# Substitutions in a minibinder against phosphopantetheine adenylyltransferase

The target is phosphopantetheine adenylyltransferase from Legionellales, an enzyme of coenzyme A biosynthesis. Its site combines loops bearing basic residues with a largely hydrophobic helical surface.

Target sequence: MKTAIFPGTFDPVTKGHEDLIARAVKLCDRLIVGVATSARKAPHFVLDDRLAMCQLAFSQFDSVDIVPVSGLLVDCAREHGAEVIVRGLRAVSDFDYEFQLAGMNDMLAPDIETVFLPSTQEYAYLSATMVREILMLERDPSLFLSPVVFDYIQALS

Starting sequence of the 90-residue binder: RRYRLTPAQIRALDYLEDLEDDFDDYVFFDPDDDDYDLGDIVAFFRQMFEALVELAERNNLSEERFDRQADQAINLFFLYYRRYLRRQQQ

A model of the two together, with the target as the first chain:
């Protein structure tokens, strides 16, 4: 059976990510959760915190490994023995970007497949960007975070 | 190098290079994280183009096939750039 990689910034990991990961683990033997080291210039949470939150969020899954990733995703997939890239699709407006990025990754590494999992309706509009905006406004994001992730974030302040 | 971008492709990239002159490596765009600045976008596509050249050399692609692949990457770049511009206006 297959090793898959689920990449993202996870800044922070949300209930939306947790739903997708819980479904993705059913589709493969090993799931690599790839936490981007340089996904953007100034993430809200530093890499060590994003890794720790993912470790807490996914601790119930024996088949999940949390790793930092950098560079091109297809190179990271090969480094970790992943044959499949799993991406979440949250809303129709994201499809064009994800579809075309998957096309480029297929061109770069035709032996690595991309699979999309649609977000459930409950989480269709939930994003890490939304959570970060709530945090920047000094409001309570707890509805969108698992308790262990929320507690971790509260302990940082 | 054996494979080269067309003058139009170079002009598109030069326009964007003039907008940003300091940035780090980038892995990929995550739809869940739309805080990317222009420098992140440029850095990502520079890495993509280097990978396309390496792929073309490794597989001995015709110049015509390489041009089509480079055009696809430029089209994707402008999709991300337009997304970036829309977010700046909100």
């Amino acid at each position: 059976m297959k090793t898959a990689i689920f990449p993202g910034t996870f800044d922070p990991v949300t209930k939306g990510h947790e739903d997708l990961i819980a479904r993705a683990v059913k589709l493969c033997d090993r799931l690599i959760v790839g936490v981007a080291t340089s996904a953007r210039k100034a993430p809200h949470f530093v890499l060590d915190d994003r890794l720790a939150m993912c470790q807490l969020a996914f601790s119930q899954f024996d088949s999940v490994d949390i790793v930092p990733v950098s560079g091109l995703l297809v190179d990271c997939a090969r480094e970790h023995g992943a044959e499949v890239i799993v991406r979440g699709l949250r809303a129709v407006s994201d499809f064009d970007y994800e579809f075309q990025l998957a096309g480029m990754n297929d061109m770069l590494a035709p032996d690595i497949e991309t699979v999309f999992l649609p977000s459930t309706q409950e989480y269709a509009y939930l994003s890490a960007t939304m959570v970060r905006e709530i945090l920047m406004l000094e409001r309570d994001p707890s509805l969108f975070l698992s308790p262990v992730v929320f507690d971790y974030i509260q302990a940082l302040s | 190098r054996r494979y080269r971008l067309t003058p139009a492709q170079i002009r598109a990239l030069d326009y964007l290079e003039d907008l940003e002159d300091d940035f780090d490596d980038y892995v990929f765009f995550d739809p869940d994280d739309d805080d990317y600045d222009l420098g992140d976008i440029v850095a990502f596509f520079r890495q993509m183009f280097e990978a396309l050249v390496e792929l073309a050399e490794r597989n001995n692609l015709s110049e015509e096939r390489f041009d089509r692949q480079a055009d696809q990457a430029i089209n994707l770049f402008f999709l991300y750039y337009r997304r970036y511009l829309r977010r700046q206006q909100q």

The binder rests its second and third helices on the target's surface from Tyr97 to Leu108, while an acidic loop reaches toward the target's Arg87, Arg90 and Arg132. Every structure and effect described here is computed, not measured. Each trial alters the incumbent, the best design so far, and is compared with it.

## Aspartate 30 to glutamine, alanine 73 to isoleucine

The binder's loop residue Asp30 pairs with target Arg87, lies against Gly8 and hydrogen-bonds to the Thr9 backbone; its Ala73, in helix 3, meets target Met104. Together, the substitutions are predicted to destabilize the complex. No reliable pose emerges, so lost charge and added bulk are both possible causes.

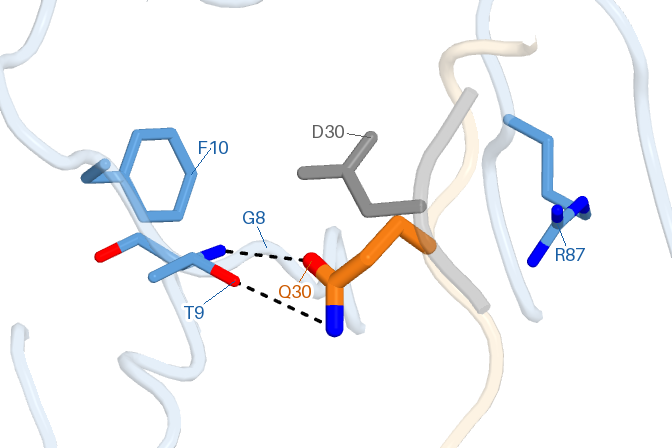
Aspartate 30 to glutamine near target Thr9 and Arg87, with the old side chain gray, the new one orange and target residues blue. The close-ups each come from a single predicted structure, whose polar contacts are dashed; the text goes by what most predictions agree on, which may be fewer bonds.

## Aspartate 25 to asparagine

In the binder's loop, Asp25 only grazes target Ser38. The substitution is predicted to be harmless but brings no gain. Asparagine settles against target Ala39, and the charge seems dispensable.

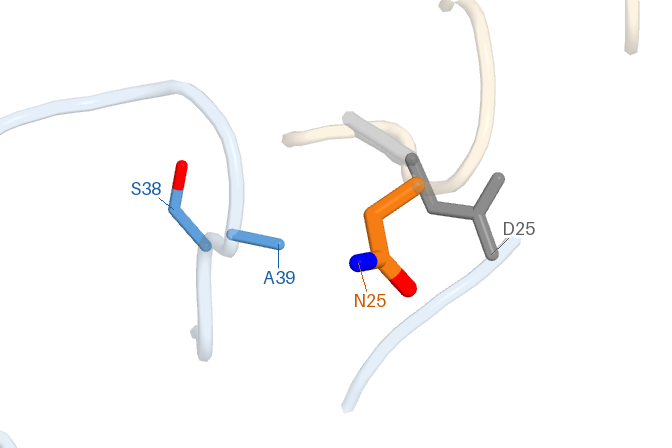
Aspartate 25 to asparagine beside target Ser38 and Ala39.

## Tyrosine 26 to asparagine

The binder's neighboring Tyr26 brushes target Ser38 and Gly71. This change is computed to be favorable and enters the incumbent. Asn26 makes a backbone-to-backbone hydrogen bond with target Gly71, and the binder's Asp35 gains a backbone hydrogen bond to target Lys41. Asparagine may permit a loop shape that brings the main chains together.

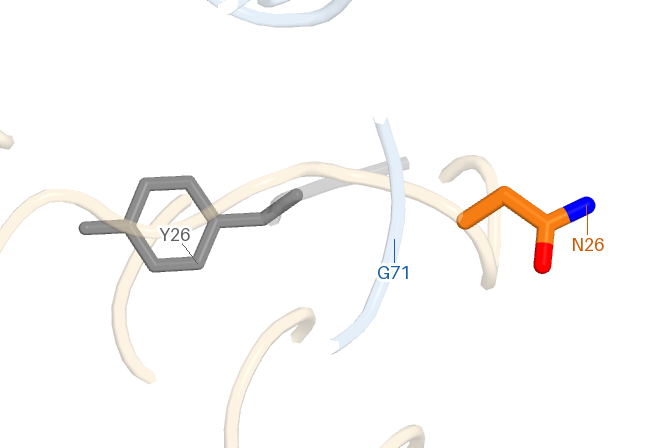
Tyrosine 26 to asparagine by target Gly71, with the old binder superimposed on the new pose.

## Arginine 83 to asparagine

On binder helix 3, Arg83 has marginal contact with target Asp94 and Tyr97. The predicted effect is neutral, and the incumbent stays. Asparagine is just as loosely engaged, suggesting that this position contributes little.

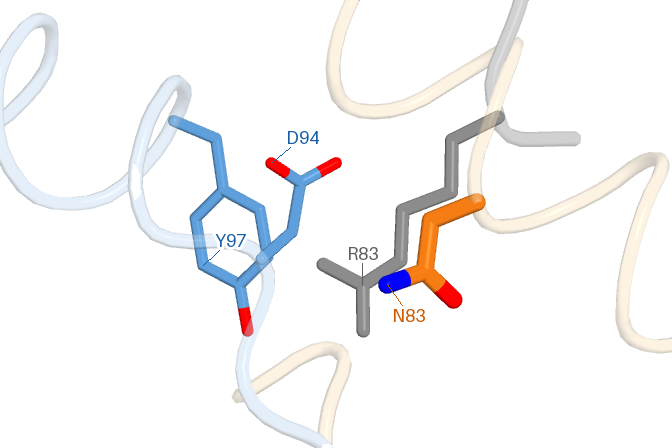
Arginine 83 to asparagine near target Asp94 and Tyr97.

## Alanine 51 to valine

Ala51, in binder helix 2, sits against target Leu108. Valine is predicted to be very harmful. The binder cannot be placed with confidence; perhaps a branched side chain crowds a space that just fits a methyl group.

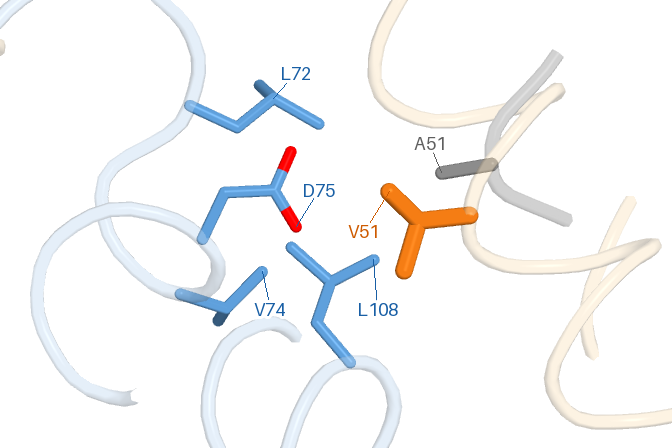
Alanine 51 to valine among target Leu72, Val74, Asp75 and Leu108.

## Aspartate 24 to tryptophan, aspartate 35 to tyrosine

In the binder's loop, Asp24 skims target Ala39, while Asp35 contacts target Lys41 and forms a salt bridge with Arg132. The pair is computed to be unfavorable. Trp24 leans on target Arg40, and Tyr35 on target Thr9, Pro43 and Arg132. The new packing may not repay the lost salt bridge, though neither substitution is tested alone.

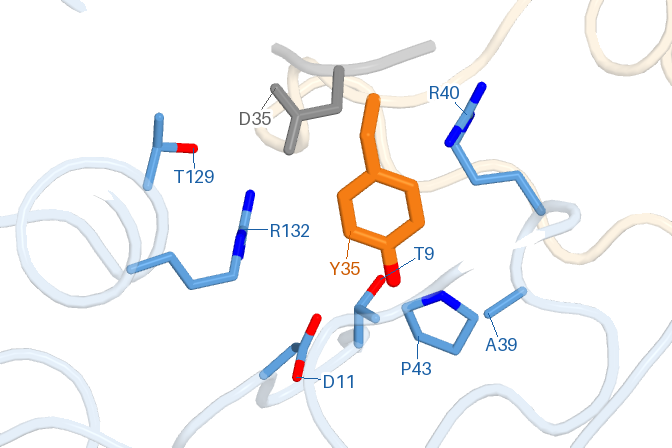
Aspartate 35 to tyrosine near target Thr9, Pro43 and Arg132.

## Asparagine 26 to threonine, proline 31 to asparagine

The binder's Asn26 holds the backbone of target Gly71, and its Pro31 rests on target Arg87 and Leu101. Replacing both is predicted to destabilize the complex. Asn31 hydrogen-bonds to target Glu98, but Thr26 loses the backbone bond. That loss, or a looser loop without proline, could be responsible.

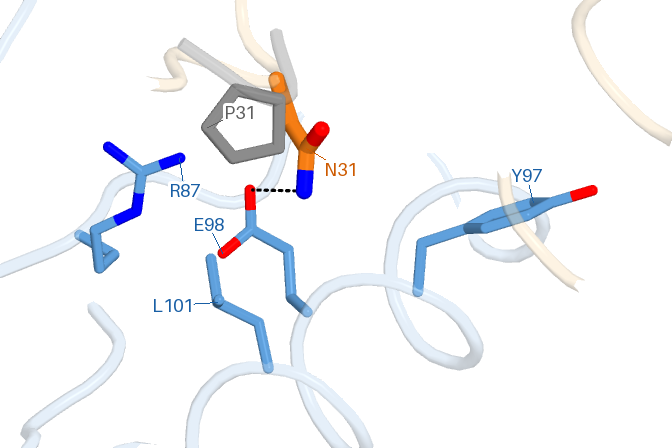
Proline 31 to asparagine near target Arg87, Glu98 and Leu101.

## Phenylalanine 28 to asparagine

The binder's Phe28 nestles among target Pro7, Ala36, Ser70 and Leu73. Asparagine is predicted to be harmful here. It keeps only the Leu73 contact, and the bond between binder Asn26 and target Gly71 disappears. The ring probably both fills a hydrophobic pocket and positions the loop.

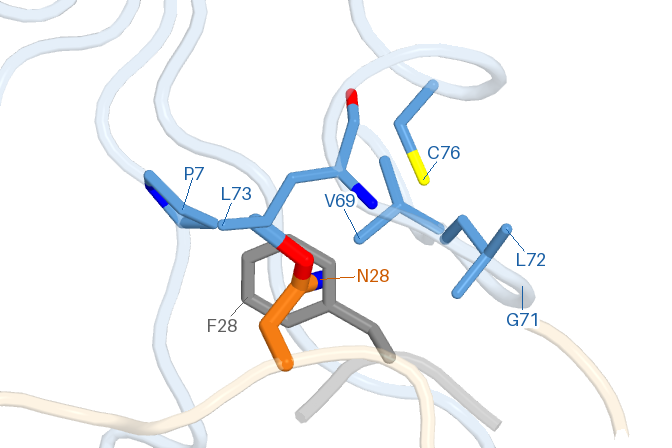
Phenylalanine 28 to asparagine near target Pro7 and Leu73, with the old binder superimposed on the new pose.

## Aspartate 24 to tryptophan, phenylalanine 44 to arginine

The binder's Asp24 lightly touches target Ala39, as its helix 2 residue Phe44 does target Leu101. The combination is computed to be strongly unfavorable, with no trustworthy pose. Burying a charge beside leucine could be costly, but the tryptophan may share the blame.

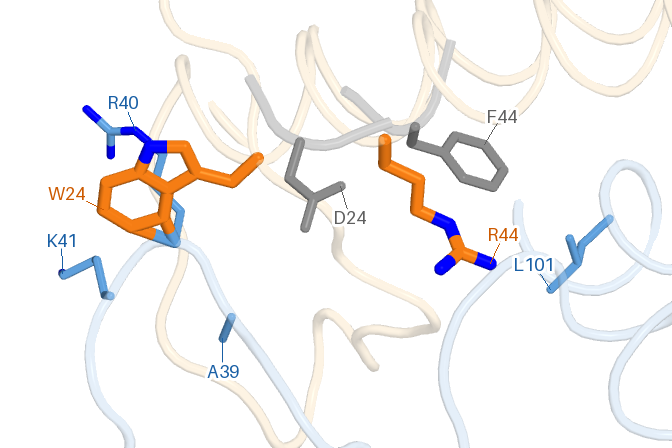
Phenylalanine 44 to arginine and aspartate 24 to tryptophan, with target Ala39, Arg40, Lys41 and Leu101.

## Aspartate 32 to glutamate

The binder's loop residue Asp32 pairs with target Arg87 but also lies near the like-charged Glu98. Lengthening it is predicted to make little difference, and the incumbent stands. Glutamate gives up the salt bridge and remains near target Glu98, so any repulsion presumably persists.

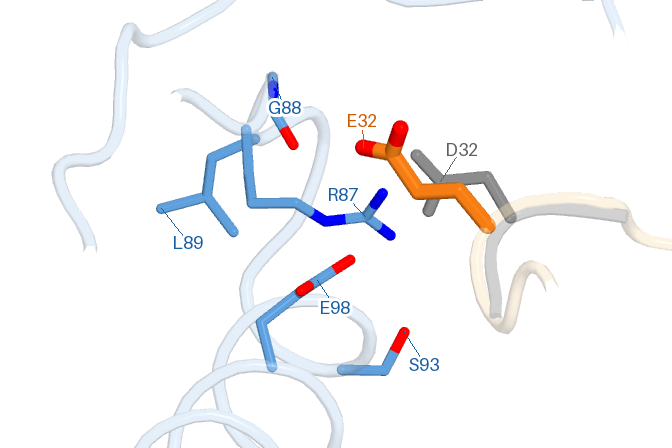
Aspartate 32 to glutamate near target Arg87 and Glu98.

## Glutamine 69 to tyrosine

Gln69, on binder helix 3, lies against target Met107. The substitution is computed to be unfavorable. Tyrosine reaches the same methionine, while binder Met48 loses target Leu108 and binder Asp35 loses its bond to target Lys41. The larger ring may shift the binder's seating.

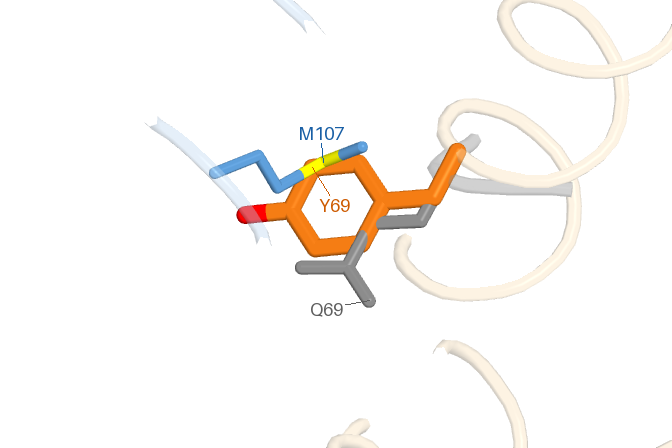
Glutamine 69 to tyrosine beside target Met107.

## Aspartate 34 to glutamate, aspartate 40 to glutamate

The binder's loop residue Asp34 scarcely reaches target Thr129, and its Asp40, in helix 2, forms a salt bridge with target Arg40. This pair is predicted to stabilize the complex, and both substitutions are carried forward. Glu34 pairs with target Arg90, while Glu40 trades its salt bridge for packing on target Ala39 and Arg40. Longer reach plausibly helps, although the credit cannot be divided.

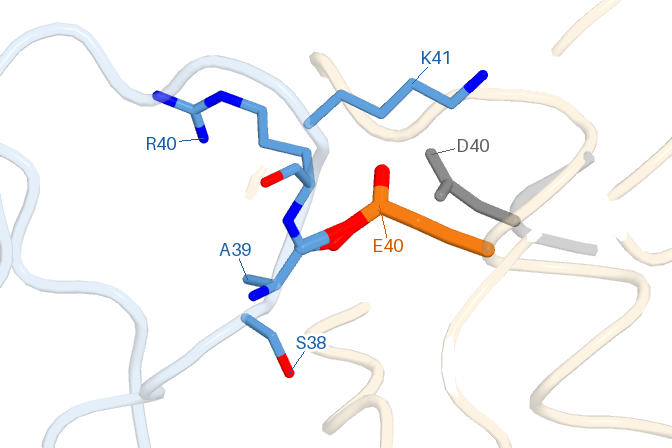
Aspartate 40 to glutamate beside target Ala39 and Arg40.

## Phenylalanine 23 to aspartate

Phe23, in the binder's loop, makes glancing contact with target Lys41. The change is predicted to be harmful. Aspartate finds no lasting partner, and binder Asn26 loses a hydrogen bond to target Ser70. These contacts do not clearly explain the result.

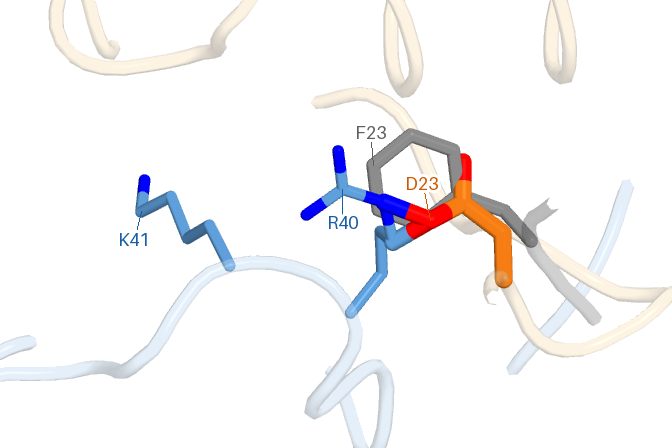
Phenylalanine 23 to aspartate near target Arg40 and Lys41.

## Glutamate 40 to arginine, leucine 55 to isoleucine

Along binder helix 2, Glu40 meets target Ala39 and Arg40, and Leu55 meets target Met107. Changing both is predicted to destabilize the complex severely. The new arginine only skirts the target's loops, and Ile55 shifts to target Leu108, which binder Ala51 no longer touches. Charge repulsion from the target's Arg40 and disturbed helix packing could each contribute.

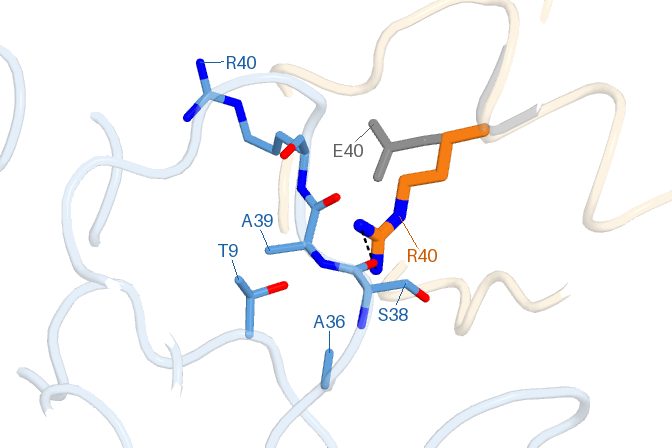
Glutamate 40 to arginine near target Ser38, Ala39 and Arg40.

## Asparagine 26 to leucine, glutamate 34 to isoleucine

The binder's Asn26 hydrogen-bonds to target Ser70 and Gly71, and its Glu34 pairs with target Arg90. The double substitution is computed to be unfavorable. Leu26 lies on target Gly71 and makes a backbone hydrogen bond to Ser38, while Ile34 finds target Tyr97. These contacts apparently fail to replace the original polar ones.

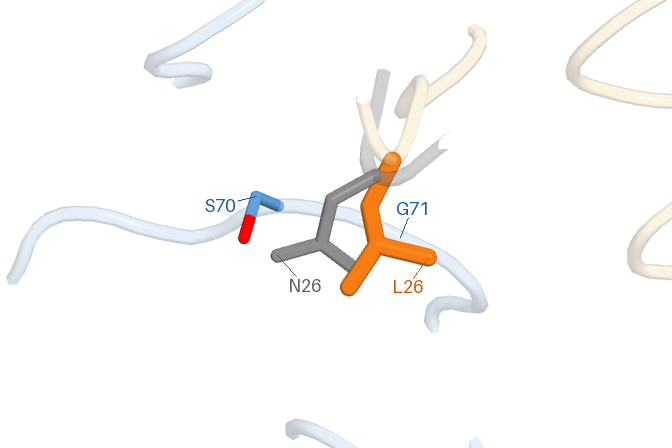
Asparagine 26 to leucine beside target Ser70 and Gly71.

## Aspartate 32 to tyrosine

In this incumbent, the binder's Asp32 sits near target Glu98 without a salt bridge. Tyrosine is predicted to be helpful and is adopted. It packs against target Gly88 and Arg90 and adds a backbone hydrogen bond to Arg90, while binder Asp30 regains its salt bridge with target Arg87. Unlike glutamate, tyrosine removes the like charge and supplies a broad ring, which likely explains the difference.

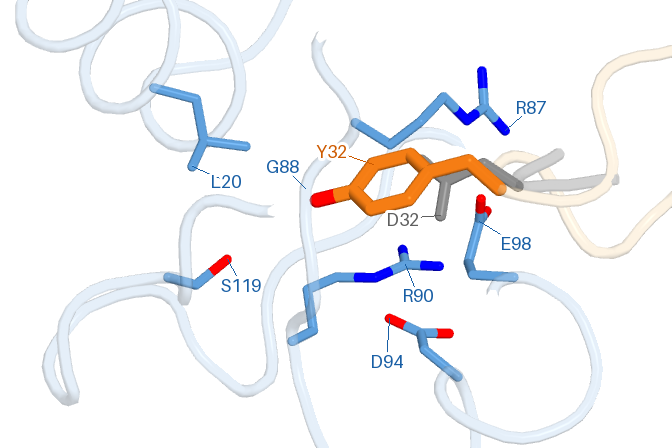
Aspartate 32 to tyrosine among target Gly88, Arg90 and Glu98.

## Tyrosine 80 to methionine

Tyr80, on binder helix 3, presses against target Tyr97 and hydrogen-bonds to its backbone. Methionine is computed to be highly unfavorable. It preserves contact but loses the hydrogen bond, and binder Asp30 and Tyr32 lose their polar links to target Arg87 and Arg90. The ring and hydroxyl probably help hold the whole interface in register.

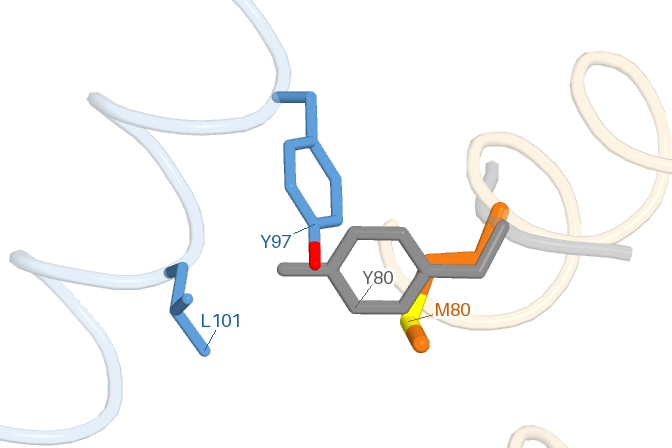
Tyrosine 80 to methionine near target Tyr97 and Leu101.

## Arginine 86 to isoleucine

Near the end of binder helix 3, Arg86 hydrogen-bonds to target Tyr97. Isoleucine is predicted to be harmless, without displacing the incumbent. It makes no persistent target contact, so this peripheral bond seems to be worth little.

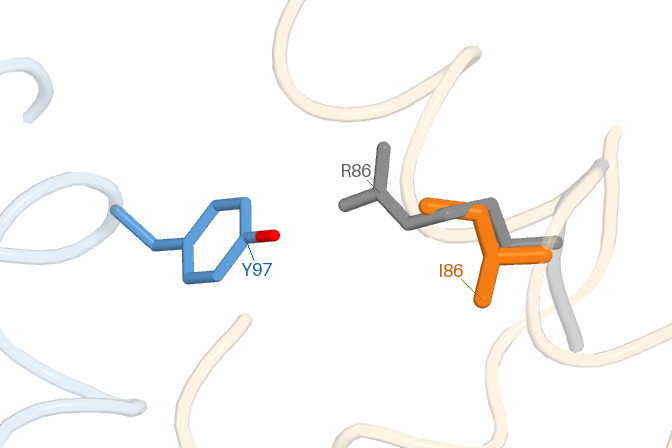
Arginine 86 to isoleucine near target Tyr97.

## The resulting design

The best design carries tyrosine 26 to asparagine, aspartate 32 to tyrosine, aspartate 34 to glutamate and aspartate 40 to glutamate. It is predicted to be far more favorable than the starting binder, and its interface is modelled with confidence.

Final sequence: RRYRLTPAQIRALDYLEDLEDDFDDNVFFDPYDEDYDLGEIVAFFRQMFEALVELAERNNLSEERFDRQADQAINLFFLYYRRYLRRQQQ

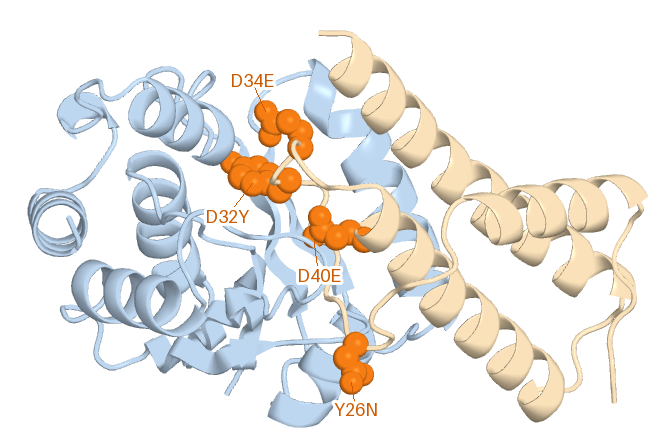
The final complex, with the target pale blue, the binder pale orange and the changed side chains as orange spheres.

## What this target wants from a binder

In the binder's loop, the predictions favor an aromatic ring at 28 for the pocket around target Pro7 and Leu73, and asparagine at 26, whose backbone meets target Gly71. They also favor acids placed where they can pair: in the final model, binder Asp30 meets target Arg87, Glu34 meets Arg90, and Asp33 and Asp35 meet Arg132. Position 32, close to target Glu98, does better with tyrosine than with either acid.

On the binder's helices, the predictions favor tyrosine at 80 against target Tyr97 and a small residue at 51. The binder's Phe44, Met48, Leu52, Leu55 and Leu76 cover the hydrophobic surface around target Leu101, Met104 and Leu108, though none is tested alone. Binder positions 25, 83 and 86 appear tolerant.

The predictions argue against added bulk at binder positions 51 and 69, and against removing the rings at 23, 28 and 80. Arginine at 40 or 44 and hydrophobic replacements for the paired acids also look best avoided, with less certainty because each comes with a second substitution.